The target is molybdenum cofactor guanylyltransferase from Sphingomonadaceae, possibly a single domain of it: MTRLAAILAGGQSRRFGSDKALAVWEGQPLIVHAAAVLARHSDEVIVCGRSHSPLTLPHLRDRPAPGLGPLGGLCAALHYAAEAGHDAVLSLGCDMPRLDARLLDRLCRPGPGRYLVEAPIIGCWPAALAGPLADYLLEGRDRAVWRWAAQAGMEGIEAGVPLANLNTPADLSALR

The starting design is a 67-residue minibinder: QSLRLLLNLIGQFLLKPGTKEEEEAFIKKTAKAVGMSEEEVAKEFKKYKKAFLEGKVIDSFEFVRDQ

Modelled complex:
């Protein structure tokens, strides 16, 4: 049993005013913090949603097409995992640098895939969902992660602790 | 192709703390895997380790699998 980790590093930076993934916190870009957290819970880390970063890891284009939000990145990660022989994808954004590692363990326990109801792009997804997710995105319905996850039989779990995420530079300064 | 594999392996290794002994083992194993000399791999490793510790934006690669 092996696990791919995917940093979902695309998306909206407008409220932050600059590229959030590259914002420095505690001496390192947020994307580096996310990668380090994920590396302790996975066998390989890759980056979605961008073509460049401070990481020398594979950077994946969205699937099946650009502009589909974080599910496009997750779809690319699931496809990569299936081809590389990983059983699951653990996904994380860059906006929660203090995410509790025990929460990641809960997401990845044996059973169906799981996601956080408070932040649905954070989840552990069976690689077998690559095809179903691609089909969902090609249908063009909506891009709500929780809706697709529910249709795919994923288990929503609650974090059980407050989640601190970064939406503005002021949030970064307040985080200790 | 061997550069992409080298960069991936270095990137994955740098995400986890390692001892000097673990770095030496990594360089040896990686050189065999990518078909490069240990000296060449060590040189690239040192370069990217320095950039990583300094938090600098460095070259990355796009991995495209069209379907």
């Amino acid at each position: 049993m092996t696990r791919l980790a995917a940093i979902l590093a695309g998306g909206q930076s407008r409220r932050f005013g600059s590229d959030k993934a590259l914002a420095v916190w505690e001496g390192q870009p947020l994307i580096v913090h996310a990668a380090a957290v994920l590396a302790r819970h996975s066998d390989e880390v890759i980056v979605c949603g961008r073509s460049h970063s401070p990481l020398t890891l594979p950077h994946l284009r969205d699937r099946p097409a650009p502009g589909l939000g974080p599910l496009g990145g997750l779809c690319a990660a699931l496809h990569y995992a299936a081809e590389a022989g990983h059983d699951a994808v653990l996904s994380l954004g860059c906006d929660m640098p203090r995410l509790d590692a025990r929460l990641l363990d809960r997401l990845c326990r044996p059973g169906p895939g799981r996601y956080l109801v408070e932040a649905p792009i954070i989840g552990c997804w069976p690689a077998a969902l690559a095809g179903p997710l691609a089909d969902y995105l090609l249908e063009g319905r909506d891009r709500a992660v929780w809706r697709w996850a529910a249709q795919a039989g994923m288990e929503g779990i609650e974090a059980g602790v407050p989640l601190a995420n970064l939406n503005t530079p002021a949030d970064l300064s307040a985080l200790r | 192709q061997s550069l992409r594999l080298l960069l991936n392996l270095i990137g994955q290794f740098l995400l986890k703390p390692g001892t000097k002994e673990e770095e030496e083992a990594f360089i040896k194993k990686t050189a065999k895997a990518v078909g490069m000399s240990e000296e060449e791999v060590a040189k690239e490793f040192k370069k990217y380790k320095k950039a990583f510790l300094e938090g600098k934006v460095i070259d990355s690669f796009e991995f495209v699998r069209d379907q």

The site combines a target loop, running from S51 to R63, with neighbouring helices and a strand. The binder's first helix lies against target T56 and sets L15 into a nonpolar patch made of target A35, A39, V45 and L57. Its third helix reaches target Q28, V32 and T56, and its C-terminal tail follows the target loop towards Y80. Every structure and effect described here comes from computation, not measurement.

Each round mutates the baseline, the best design so far. Residues belong to the binder unless marked as the target's.

Is the pair N8T and F61Y favourable or unfavourable for binding? Unfavourable, the prediction says. In the first helix, T8 rests against target P58 just as N8 does. In the tail, F61 packs against target L57 and P58 and shares a backbone hydrogen bond with target H59, whereas Y61 only grazes target H52. That loss may matter, but the two mutations are not separated here. Neither is kept.

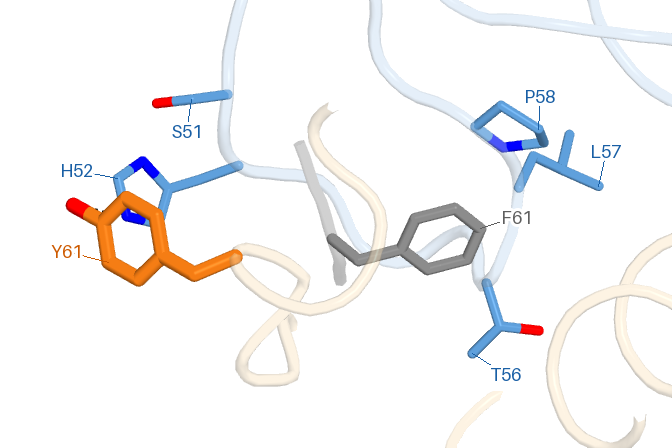
F61Y near target H52, L57 and P58, with the old side chain in gray, the new one in orange and target residues in blue. Only one of the repeated predictions is pictured each time, with dashes for its possible hydrogen bonds; only those that persist from model to model count as bonds in the text.

What do Y48L and F61Y together do to affinity? Nothing meaningful; predicted affinity holds steady, and the baseline stands. In the third helix, leucine preserves tyrosine's contact with target T56. Y61 again makes only light contact, and backbone hydrogen bonds from L7, G11 and F52 disappear, so the contacts do not explain the tie. F61Y is evidently not costly in every combination, which casts some suspicion on N8T.

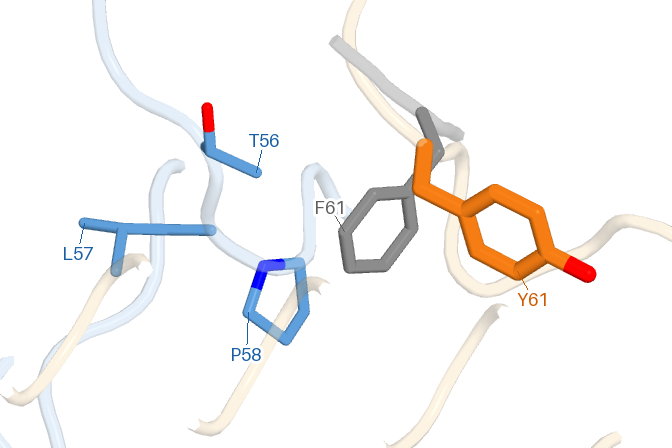
F61Y beside target T56, L57 and P58.

In what direction, if any, would K46E with I58V move binding? In the model it stays put, so neither is adopted. Position 46, in the third helix, has no lasting contact with the target under either charge. In the tail, I58 leans on target P54 and T56, while the shorter valine just brushes them and target S53. Close packing here seems dispensable.

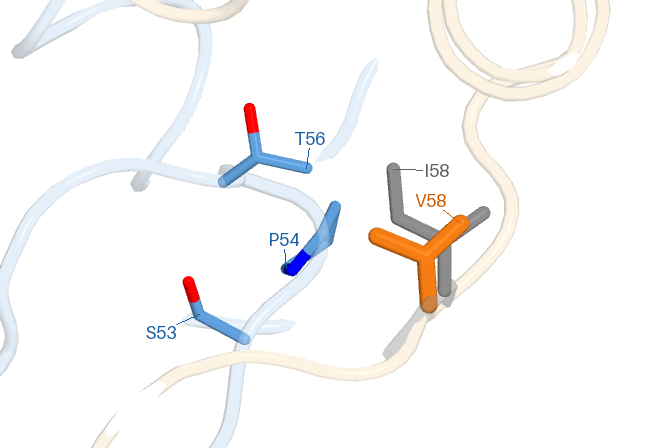
I58V beside target S53, P54 and T56.

Are L7Q, Q12E and F63Y, taken together, favourable or unfavourable? Strongly unfavourable by prediction, and they are discarded. In the baseline, the L7 backbone bonds to target T56. Q12 lies against target E44 and L57 and hydrogen-bonds to the target V45 backbone, while F63 sits among target P58, L60 and Y80. The variant cannot be placed reliably. A glutamate beside target E44 might be repelled, though any of the three mutations could be responsible.

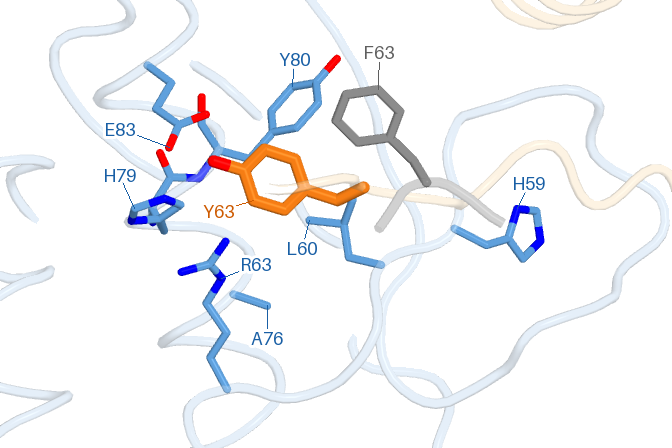
F63Y, overlaid on the baseline pose, with target H59, L60 and Y80.

What do the tail mutations I58R, F63Y and V64L do to affinity? They lower predicted affinity sharply and are dropped. The original residues provide nonpolar contacts: I58 with target P54 and T56, F63 with target P58, L60 and Y80, and V64 with target R61. No dependable arrangement emerges for their replacements. F63Y has now appeared in two large losses, hinting that its hydroxyl suits this spot poorly, but neither round isolates it.

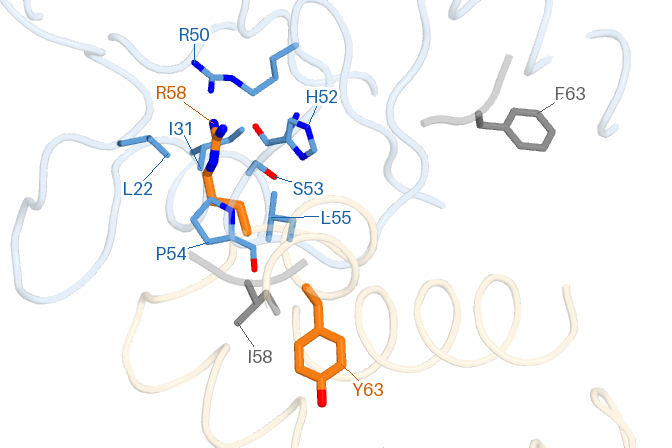
F63Y and I58R, overlaid on the baseline pose, with target L22, H52, S53 and P54.

Which way, if any, would E62T move binding? Neither way, as computed, so E62 stays. This tail glutamate touches target S51 and forms a salt bridge with target R61; threonine gives up both and meets target H59 instead. Salt bridges at a surface compete with water, which may be why this one is expendable.

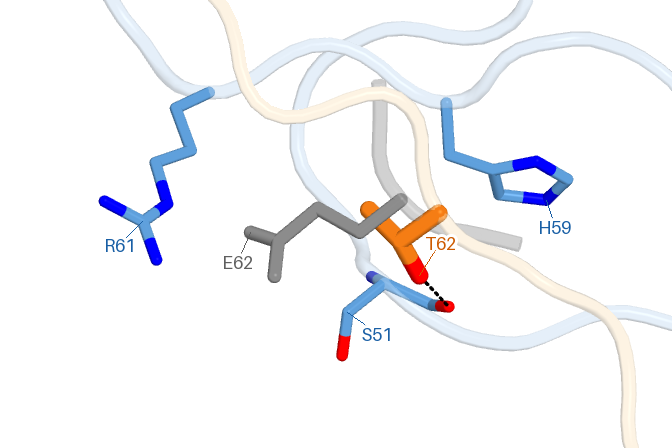
E62T with target S51, H59 and R61.

Is R65K favourable or unfavourable? Neither; it looks neutral in the model and is not retained. R65 lies against target Y80 and pairs with target E83. Lysine keeps the charge but finds no consistent partner, while V57 picks up a contact with target L22. This tail salt bridge also appears optional.

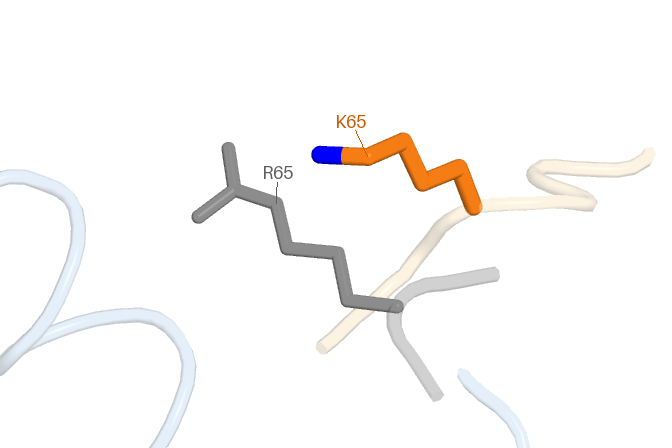
R65K, with the old binder overlaid on the new pose and no target residue near enough to draw.

What do L15I and P17G do to affinity? They raise it, by prediction, and both enter the baseline. I15 meets the same target residues as leucine (A35, A39, V45 and L57), but branches closer to the backbone and may fit them better. Position 17, in the loop after the first helix, stays clear of the target, although glycine could relax that turn. Elsewhere, V57 gains contacts with target L22 and S53, I58 gains a backbone bond to target S53, and K16 loses its bond to target A39. This round alone cannot divide the credit.

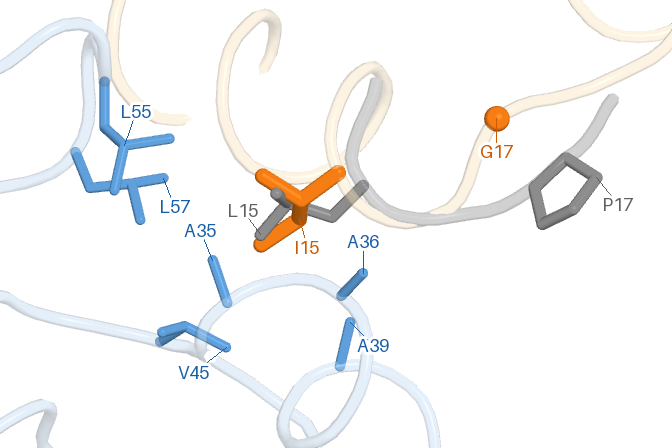
L15I and P17G with target A35, A39, V45 and L57.

In what direction would K16R, E62D and Q67S move binding? Upward, in the prediction, and all three are carried forward. R16 keeps lysine's contact with target A39 and adds a hydrogen bond to the target S42 backbone, a task suited to arginine's long reach and several donors. E62, by now only skimming target S51, becomes an aspartate with no regular contact. At the tail's tip, Q67 scarcely reaches target R63, whereas S67 makes a backbone hydrogen bond to target H79. F63 loses its backbone bond to target H59. The new bonds plausibly outweigh that loss, but their separate contributions are unknown.

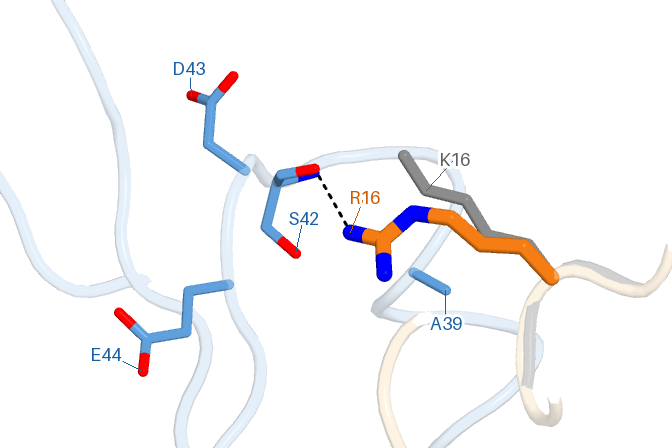
K16R with target A39, S42, D43 and E44.

Does N8I favour or disfavour binding? It is expected to disfavour it, so N8 remains. In the current baseline, N8 both touches target P58 and hydrogen-bonds to target E44. Isoleucine keeps the packing but cannot supply that bond, a likely reason for the decline even though F63 regains its bond to target H59.

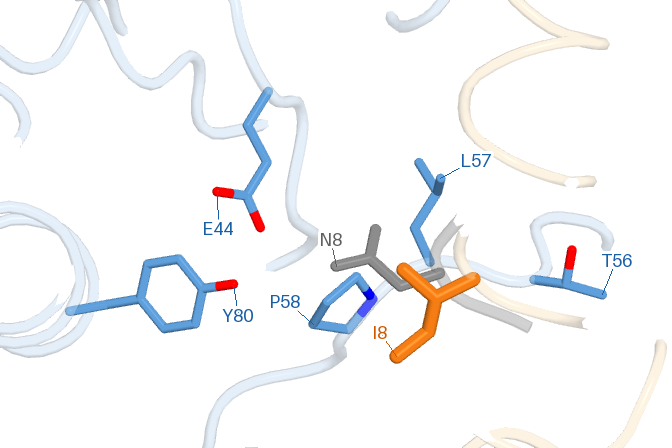
N8I with target E44, L57 and P58.

What happens to affinity with I10K, Q12Y and Y48F? Modelled affinity falls steeply, and the baseline is unchanged. Beforehand, I10 is at the fringe of target T56, Y48 rests on that same residue, and Q12 bonds to the target V45 backbone. Afterwards, the binder's position is uncertain. A bulky tyrosine may be unable to reproduce glutamine's bond, but the new charge at 10 or the lost hydroxyl at 48 could contribute.

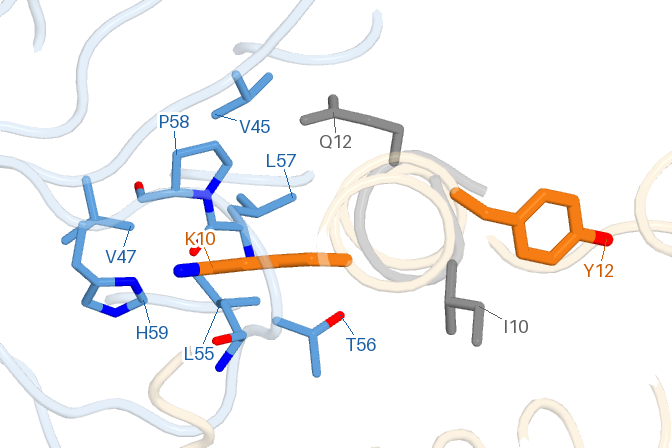
Q12Y and I10K, overlaid on the baseline pose, with target V45, T56 and L57.

Which way would G11L move binding? Far downward, as computed, and it is rejected. G11 makes a backbone hydrogen bond to target T56; with leucine, the model settles on no trustworthy complex. Having no side chain probably lets glycine bring the helix right up to the target loop, where leucine would clash.

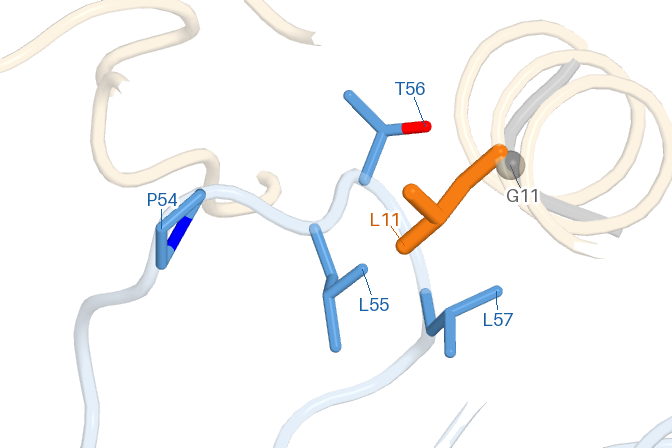
G11L, overlaid on the baseline pose, with target L55, T56 and L57.

Is the reversal I15L favourable or unfavourable? Strongly unfavourable in the prediction, so I15 stays. Both isomers contact target A35, A39, V45 and L57, and the leucine variant even restores the bond between F63 and target H59, so the contacts leave the drop unexplained. This single mutation does show a preference for isoleucine in the present baseline, perhaps for its shape, and suggests that L15I contributed to the earlier gain.

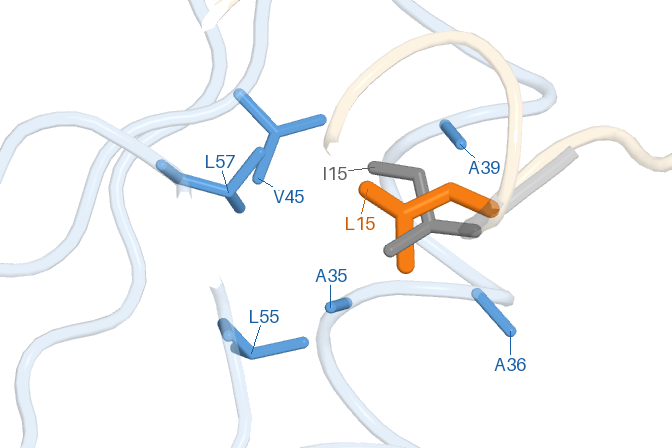
I15L with target A35, A39, V45 and L57.

What does Q12R do to affinity? It greatly lowers predicted affinity and is set aside. Glutamine fits against target E44 and L57 while bonding to the target V45 backbone; the arginine variant has no reliable placement. Opposite charge to target E44 is apparently not enough. Together with the rounds containing Q12E and Q12Y, this suggests that glutamine's size and hydrogen-bond geometry are what count.

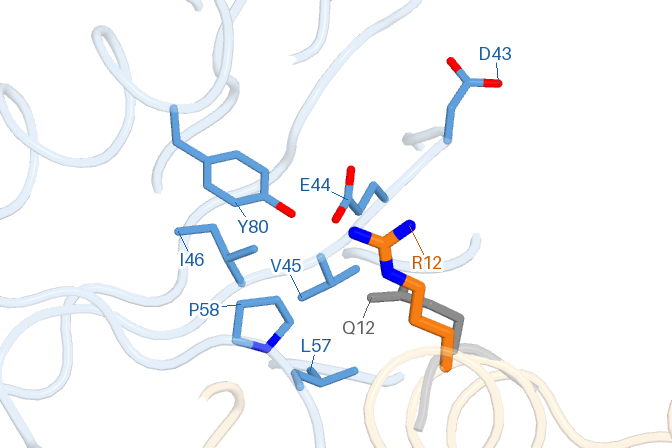
Q12R, overlaid on the baseline pose, with target D43, E44, V45 and L57.

In what direction, if any, would G11V move binding? Sharply downward in the model, and glycine is retained. The close approach of G11 to target T56 gives way to a complex too uncertain to interpret. Valine is smaller than leucine yet also fares badly, supporting the idea that there is very little room here.

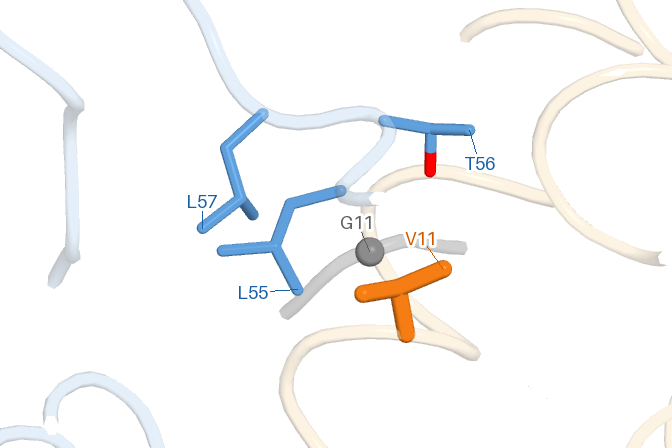
G11V with target L55, T56 and L57.

Is S67T favourable or unfavourable? Favourable, by prediction, and it joins the baseline. Serine offers a backbone hydrogen bond to target H79. Threonine instead nestles against target L60, H79 and Y80 and makes a backbone bond to target R63, while F63 recovers its bond to target H59. The added methyl group probably helps seat the tail's tip on these nonpolar and aromatic side chains.

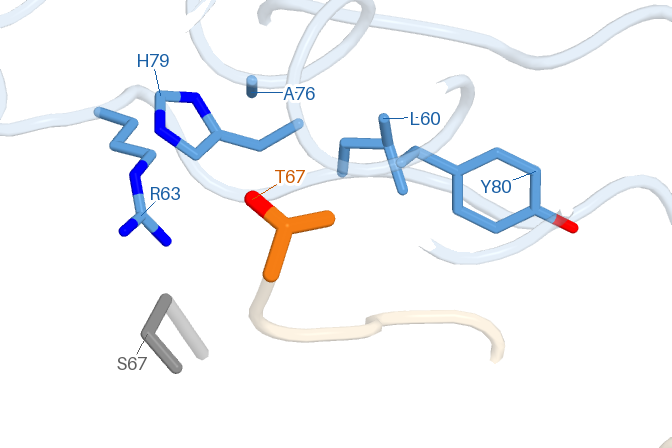
S67T with target L60, R63, H79 and Y80.

The best design overall carries L15I, K16R, P17G, E62D and Q67T. It has a confidently modelled interface and is predicted to bind far better than the start: QSLRLLLNLIGQFLIRGGTKEEEEAFIKKTAKAVGMSEEEVAKEFKKYKKAFLEGKVIDSFDFVRDT

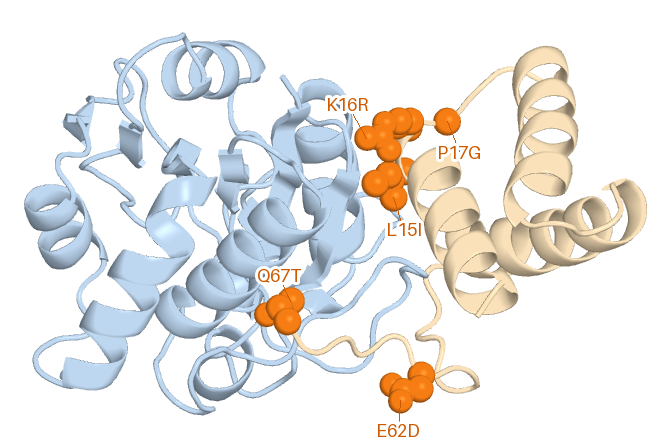
The whole final complex, with the target pale blue, the binder pale orange and side chains that differ from the start as orange spheres.

For this target, the predictions favour a closely fitted first helix: glycine at 11 against target T56, glutamine at 12 to bond with the target V45 backbone, and isoleucine at 15 on the nonpolar patch. Asparagine is preferred to isoleucine at 8. Arginine at 16 reaches the backbone of target S42 and D43, although its benefit is not isolated.

They also favour a tail held by backbone bonds, from I58 to target S53, F63 to target H59, and R65 to target H59 and R61, ending in threonine against target L60, H79 and Y80. The starting salt bridges at 62 and 65 each seem dispensable. The predictions argue against bulk at 11, charged or aromatic replacements at 12 and leucine at 15, and more tentatively against tyrosine at 63.